# Substitutions in a minibinder against a LytTR-type domain

The target is an HTH LytTR-type domain-containing protein from Salinivirgaceae, and the sequence shown may be a single domain of it. The site lies toward its C-terminal end and spans helix, strand and loop, mixing hydrophobic side chains with charged ones.

Target sequence: MAKDNKLGSLKMRCEYNQISVPFETIMYIESNKEYVTVHTPREKIVCNTPLRLLLYELPQNLFIQTHRNYVVAISQIEALEPSRITLINKEKVPLSKSFRKPLIDTLMEMGVIDRGF

Starting design, a 69-residue minibinder: MSELLRRIEEARREYADAKGFAAELIRQRLRLFRVLVNAPDFSEEQYRRLERKFKSFMEEARREAEAAR

Predicted complex (target, then binder):
């Protein structure tokens, strides 16, 4: 039986509906002022809400901000480059200078994502 | 390729086909060690810190494997 430690879902109000996206399916989230795009393997979900509000909903042990307009699932990071991050699916997201040191420091100090270990 | 990277890749091969929940957690952490050791512009201090964390992690992982026997 798979262990469910209540990873949970990202809940967003998107125009006429509340949408729930399981955290484990989110690869990264990008922002364009009043809209975010949540990237999952199966689809891109566009929602008219600002990223800053979603940051309160995203577990810090699962997601990390790499750029003012980008948040990445830690499990999806494949490589760090000077100004970008390569994901497991080979997509690239920006890594801005001011976020680089905090990101490295956080990853250095992380334990296993599933705290049951 | 650095010596730490070589040890990390050896560990990843060691646990690649290991079964169980503990092995999956070990593989997840080893993936992060690989990401960090290849990070550009690491200071010598950061590299040494990463090396200490990797050694401590492997000691713990191997102790748990022996205890499971």
């Amino acid at each position: 039986m798979a262990k469910d430690n209540k990873l949970g879902s990202l809940k967003m109000r998107c125009e006429y509906n509340q949408i729930s996206v399981p955290f484990e399916t989110i690869m990264y989230i990008e922002s364009n002022k009043e809209y975010v795009t949540v990237h999952t393997p199966r689809e891109k979900i566009v929602c008219n809400t600002p990223l800053r509000l979603l940051l309160y909903e995203l577990p810090q042990n699962l997601f990390i901000q790499t750029h003012r307009n980008y948040v990445v699932a830690i499990s999806q990071i494949e490589a760090l480059e000077p100004s970008r991050i390569t994901l497991i699916n080979k997509e690239k997201v920006p890594l801005s200078k001011s976020f680089r040191k905090p990101l490295i420091d956080t990853l250095m100090e992380m334990g296993v994502i599933d705290r049951g270990f | 390729m650095s010596e730490l990277l070589r040890r990390i890749e050896e560990a990843r091969r060691e646990y690649a086909d290991a079964k169980g929940f503990a092995a999956e957690l070990i593989r997840q952490r080893l993936r992060l060690f690989r990401v960090l050791v290849n990070a550009p512009d690491f200071s010598e201090e950061q590299y040494r810190r990463l090396e200490r964390k990797f050694k401590s992690f492997m000691e713990e992982a191997r102790r748990e494997a022996e205890a499971a026997r």

The binder meets this site through its second and third helices and the loop between them. Structures and binding effects alike are computed, not measured, and reflect how a model judges the interface. Each candidate is built on and compared with the template, the best design so far. Target residues are always marked as such, and all others belong to the binder.

1. P40->L with E64->A is predicted to diminish binding. In the loop, P40 rests against target E81, P82 and R100, and its backbone hydrogen-bonds to that arginine. Leucine keeps none of this, whereas A64 in helix 3 still meets target F117. Losing the rigid proline is therefore the likelier cause, and the starting design remains the template.

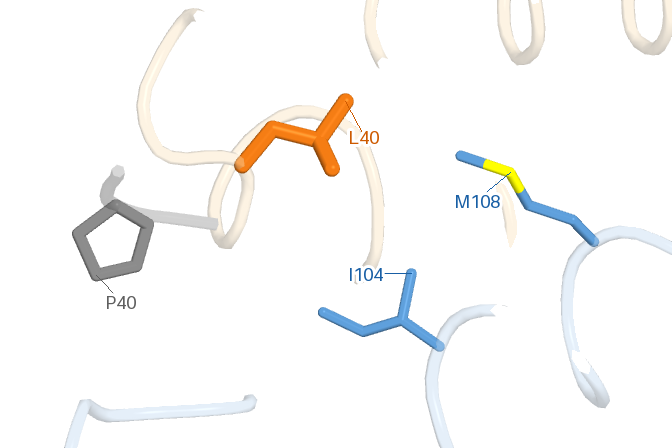
P40->L near target I104 and M108, with the old binder laid onto the new pose, the old side chain gray, the new one orange and target residues blue. The close-ups each come from a single predicted structure, whose polar contacts are dashed; some don't hold up in repeat predictions, and the text doesn't count them.

2. Combining F21->Y and F42->W also diminishes predicted binding. Position 21 in helix 2 trades packing on target K3 for a glancing touch of target K6. In the loop, tryptophan covers target I104 and M108 just as phenylalanine does, so the larger ring appears to add little.

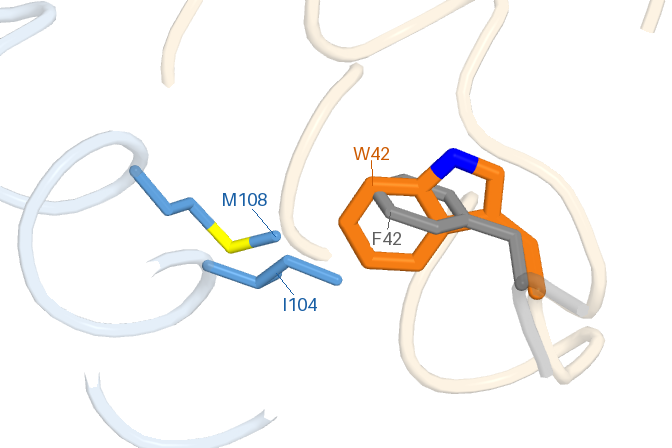
F42->W beside target I104 and M108.

3. A22->L with K53->R is predicted to boost binding. In helix 3, R53 keeps lysine's packing on target M108 and E109 and its salt bridge to the glutamate, and adds hydrogen bonds to the backbone of both. Arginine's several donor groups plausibly suit the carbonyls at the end of this target helix. L22 in helix 2 only grazes target V112, although its share cannot be separated. This candidate becomes the template.

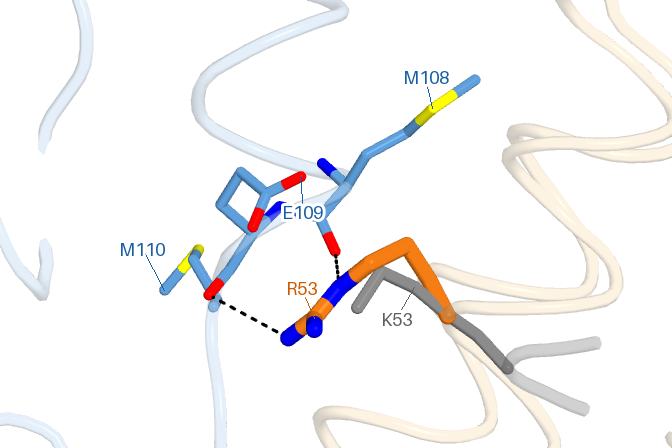
K53->R beside target M108, E109 and M110.

4. The candidate carrying R53->K and F57->H is expected to diminish binding sharply. Lysine retains the salt bridge to target E109 but not the backbone hydrogen bonds, suggesting that charge is only part of arginine's value. One turn along, F57 lies against target G111 and V112, while the smaller, more polar histidine scarcely reaches the glycine. Either loss could matter.

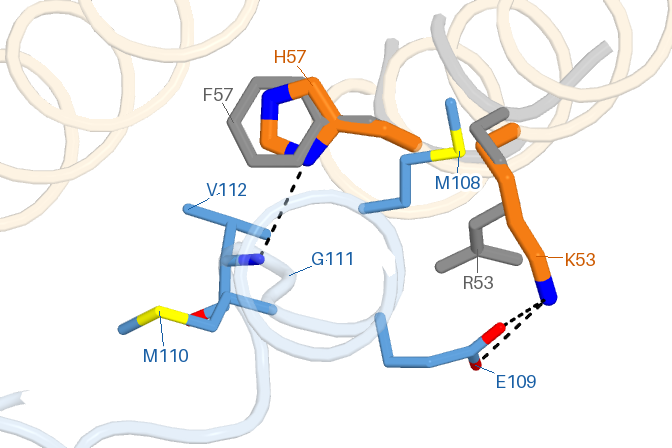
R53->K and F57->H along target M108 to V112.

5. With Q28->L and R53->E, predicted binding is greatly diminished. L28 gives helix 2 a new contact with target S75. However, E53 loses arginine's hydrogen bonds and salt bridge and lies against target V112 in a shifted pose. Repulsion from target E109 is a reasonable explanation.

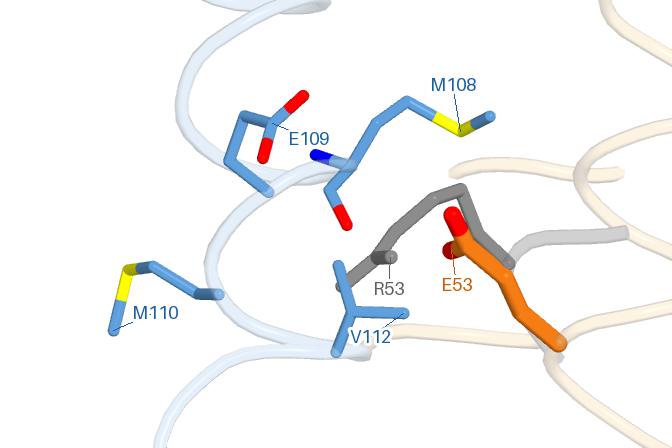
R53->E with target M108, E109, M110 and V112.

6. L25->Y and R29->W, both in helix 2, are predicted to diminish binding strongly. Position 25 moves from target V112 to target F117. Tryptophan still packs against target M110 but lacks arginine's hydrogen bond to the target G111 backbone and its salt bridge to target D114. I26 and E60 also let go of target V112, so the two bulky rings may disturb the fit along this target loop.

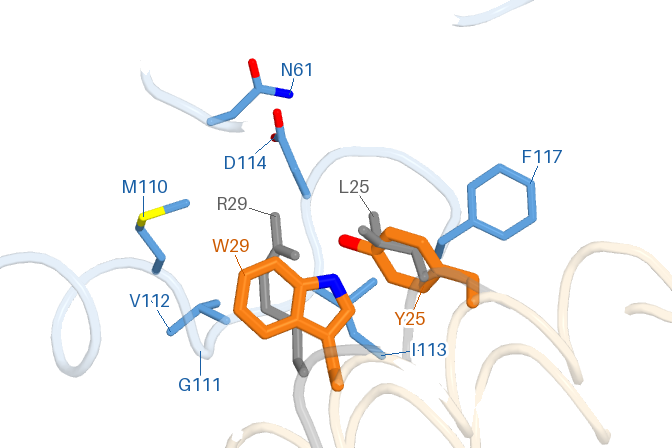
R29->W and L25->Y with target M110 to D114 and F117.

7. Pairing L22->R with E60->R diminishes modelled binding. E60 in helix 3 leans on target V112 and hydrogen-bonds to the backbone of target V112 and I113. Glutamate can accept bonds from backbone amides and an arginine side chain cannot, which may explain the decline. Both new arginines merely brush target F117.

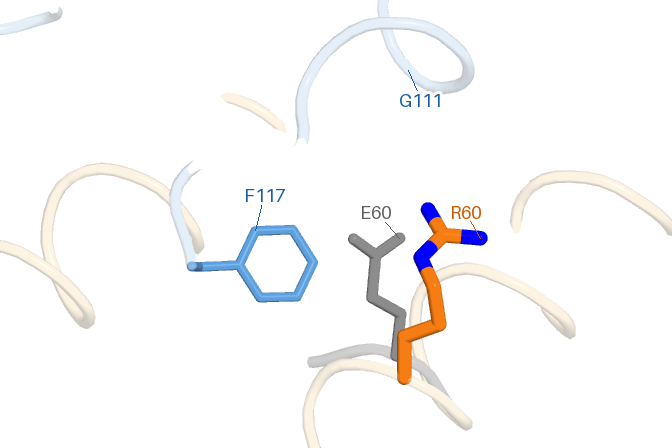
E60->R near target G111 and F117, with the old binder laid onto the new pose.

8. R31->S with Q46->M is predicted to boost binding. In helix 2, serine gives up arginine's salt bridge to target E78 and its hydrogen bonds to the backbone of target S75 and I77. M46 in helix 3 lightly touches target I104 and M108, where glutamine grazes only the latter. In the loop, A39 and P40 lose contacts, while D41 gains packing on target P82 and a salt bridge to target R100. This rearrangement may help, but the contacts do not clearly explain the gain. The candidate becomes the template.

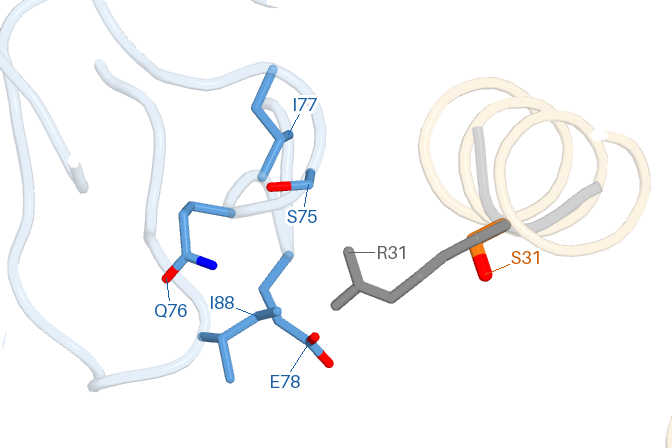
R31->S with target S75, Q76, I77, E78 and I88.

9. Together, F21->P and Q28->I are expected to diminish binding greatly. Proline loses phenylalanine's contact with target N5, and position 28 has no stable partner before or after. Farther away, R53 and E60 lose part of their hold on the target. Proline and branched isoleucine are both less suited to helices, so a disturbed helix 2 is possible, but neither substitution can be singled out.

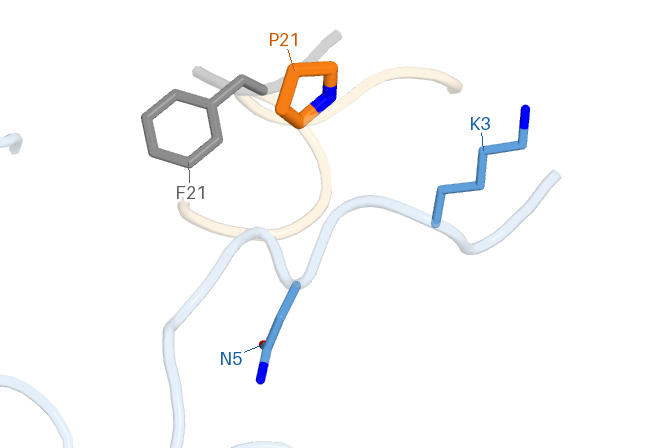
F21->P near target K3 and N5.

10. R29->Y with L32->E is predicted to diminish binding severely. No reliable pose emerges, so the new contacts are unknown. In the template, L32 sits against target I74, and burying a carboxylate there would probably be costly. The arginine that bonds to the target G111 backbone is also gone.

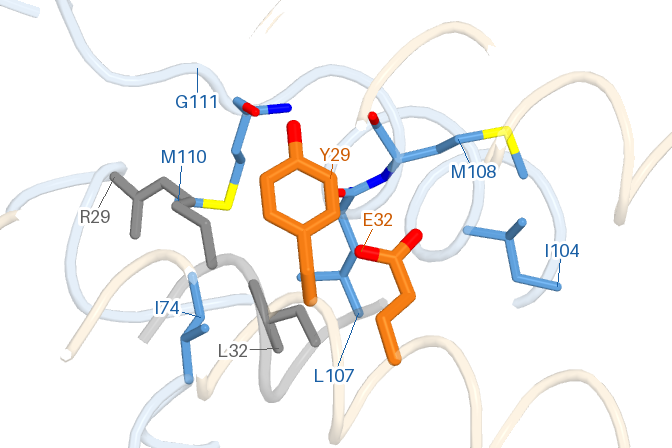
L32->E and R29->Y laid onto the earlier design's pose, near target I74, L107, M110 and G111.

11. Introducing L25->Y and M46->E sharply diminishes computed binding. Tyrosine exchanges leucine's packing on target V112 for target I113 and hydrogen-bonds to the backbone of target V112 and D114, while E46 hardly reaches target M108. Meanwhile, R29 switches its backbone bond from target G111 to target M110, and D41 leaves target P82. New hydrogen bonds do not necessarily repay such disruption.

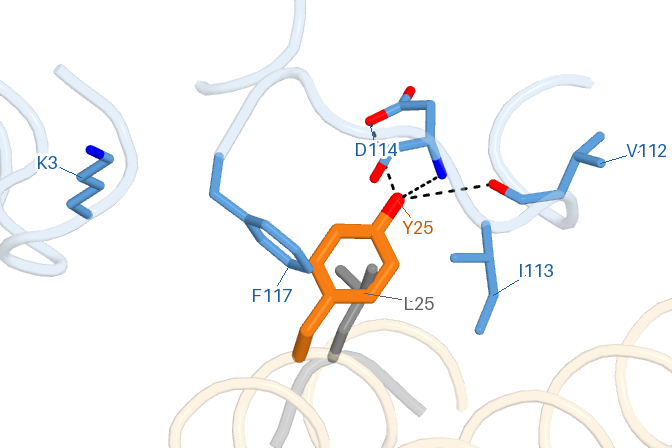
L25->Y with target K3, V112, I113, D114 and F117.

12. F21->P with F42->I leaves predicted binding about the same. P21 meets target A2 in place of target N5. I42 loses phenylalanine's contact with target I104, but L36 and M46 now pack there and may compensate. Since proline is tolerated here, it is unlikely to explain candidate 9 by itself. The template is kept.

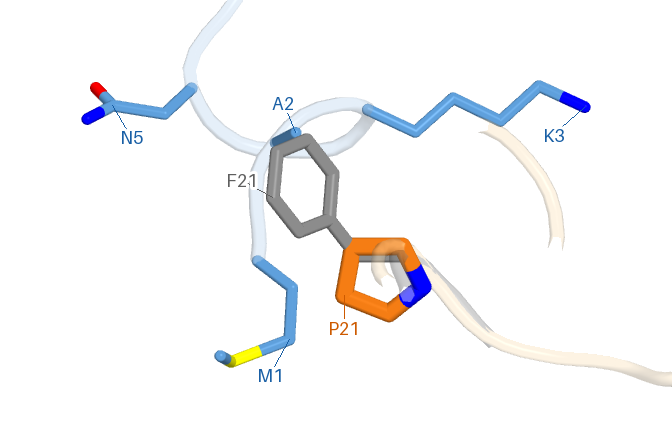
F21->P near target M1, A2, K3 and N5.

13. D17->E and E66->A are predicted to make no appreciable difference to binding. Neither loop position 17 nor position 66 in helix 3 holds a lasting contact with the target, before or after, which fits the result. Neither substitution is carried forward.

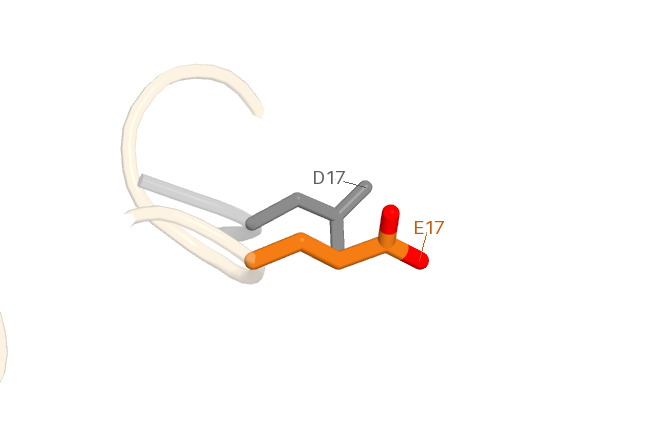
D17->E, with no target residue close enough to be drawn.

14. The combination of R29->W and L32->I is expected to diminish binding. Isoleucine keeps target I74 and adds target L107, while tryptophan lies on target M110 and G111 without arginine's backbone hydrogen bond. The pose shifts, separating L25 from target V112 and D41 from target P82 and R100. The added packing apparently does not offset these losses.

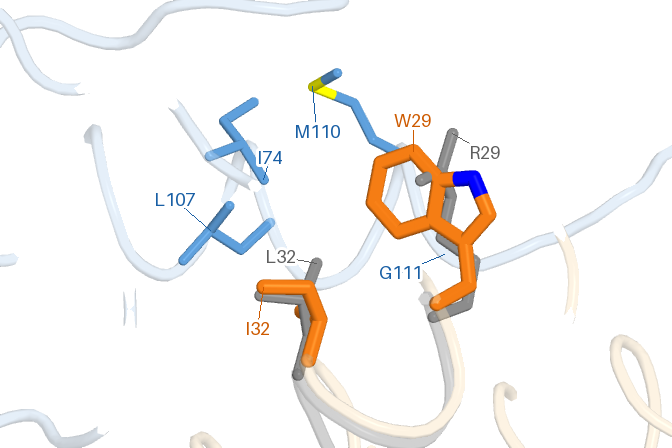
R29->W and L32->I with target I74, L107, M110 and G111.

15. R29->D with R49->E greatly diminishes predicted binding. The binder cannot be placed with confidence, so only the old contacts offer clues. R49 in helix 3 forms salt bridges with target D105 and E109, which would probably repel a glutamate. Aspartate at position 29 likewise cannot replace arginine as a hydrogen-bond donor.

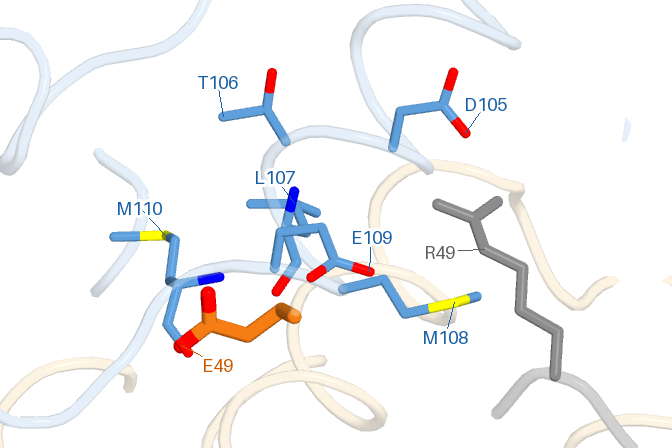
R49->E laid onto the earlier design's pose, beside target D105 to M110.

16. L25->Y with E64->R is predicted to diminish binding strongly. Tyrosine again leaves target V112, this time for target I113, D114 and F117. R64 trades glutamate's packing on target V112 and I113 for a bond to the target F117 backbone. Tyrosine at position 25 has now fared badly with three different partners, suggesting that leucine fits better.

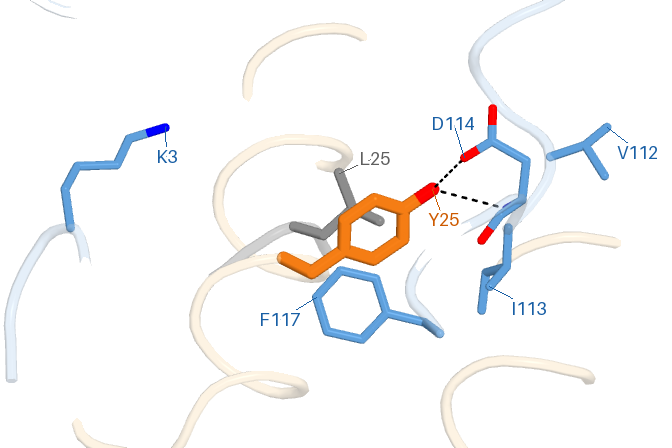
L25->Y beside target V112, I113, D114 and F117.

17. With F21->Y and R49->E, modelled binding is sharply diminished. Y21 loses the contact with target N5 and finds no other. E49 still touches target M108, but the salt bridges to target D105 and E109 disappear and the pose moves. As in candidate 15, an acid facing acids is the likely problem.

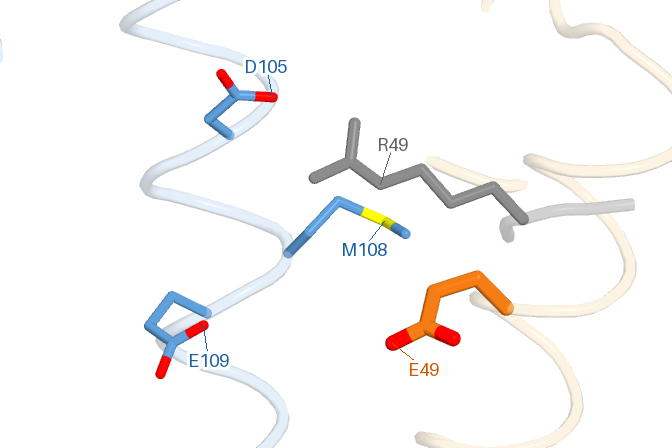
R49->E with target D105, M108 and E109.

18. R29->K with A39->S is predicted to diminish binding. Lysine bonds to the backbone of target L107, M108 and M110 instead of target G111. In the loop, S39 swaps a faint touch of target L80 for a hydrogen bond to target R100. Yet L25 and E64 both lose target V112, so arginine's particular geometry may help hold that target loop against the binder.

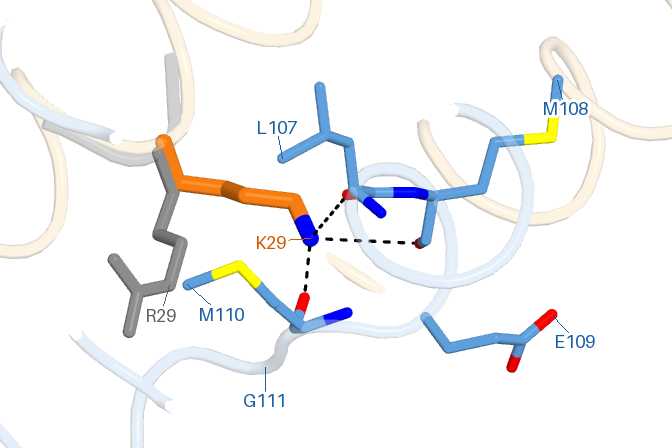
R29->K along target L107 to G111.

The best design is candidate 8, which carries A22->L, R31->S, Q46->M and K53->R. Together these substitutions are predicted to boost binding greatly over the starting design, and the interface is modelled with confidence.

Final design: MSELLRRIEEARREYADAKGFLAELIRQRLSLFRVLVNAPDFSEEMYRRLERRFKSFMEEARREAEAAR

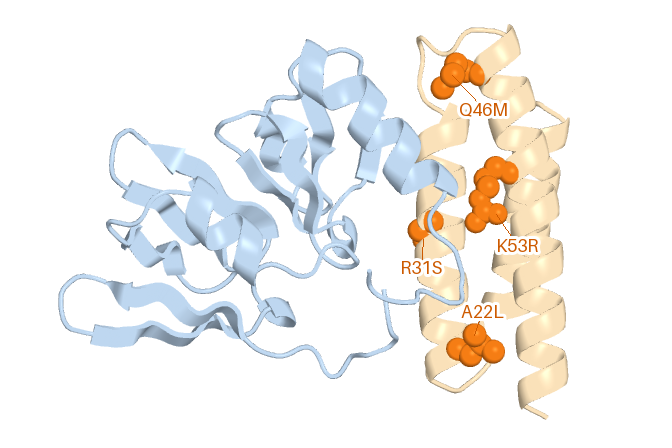
The whole final complex, with the target pale blue, the binder pale orange and side chains that differ from the start shown as orange spheres.

Because every substitution comes paired with another, preferences at single positions are inferences. The predictions favor a hydrophobic center, with L32 on target I74, V35 across target I77 to L80, and L36, F42 and L50 around target I104, L107 and M108. Beside it they favor arginines: R49 facing target D105 and E109, R53 bonding to target E109 and the nearby backbone, and R29 reaching the target G111 backbone. The target loop around V112 is best served by hydrophobic L25, I26 and F57, with E60 as a hydrogen-bond acceptor. In the binder's own loop, P40 and D41 suit target P82 and R100, while position 31 can be small.

The predictions disfavor acids at positions 29, 32, 49 and 53, large aromatic rings at 25 and 29, and even lysine in place of arginine at 29 or 53. Overall, they favor keeping the hold on target M108 to V112 over trading it for new contacts nearby.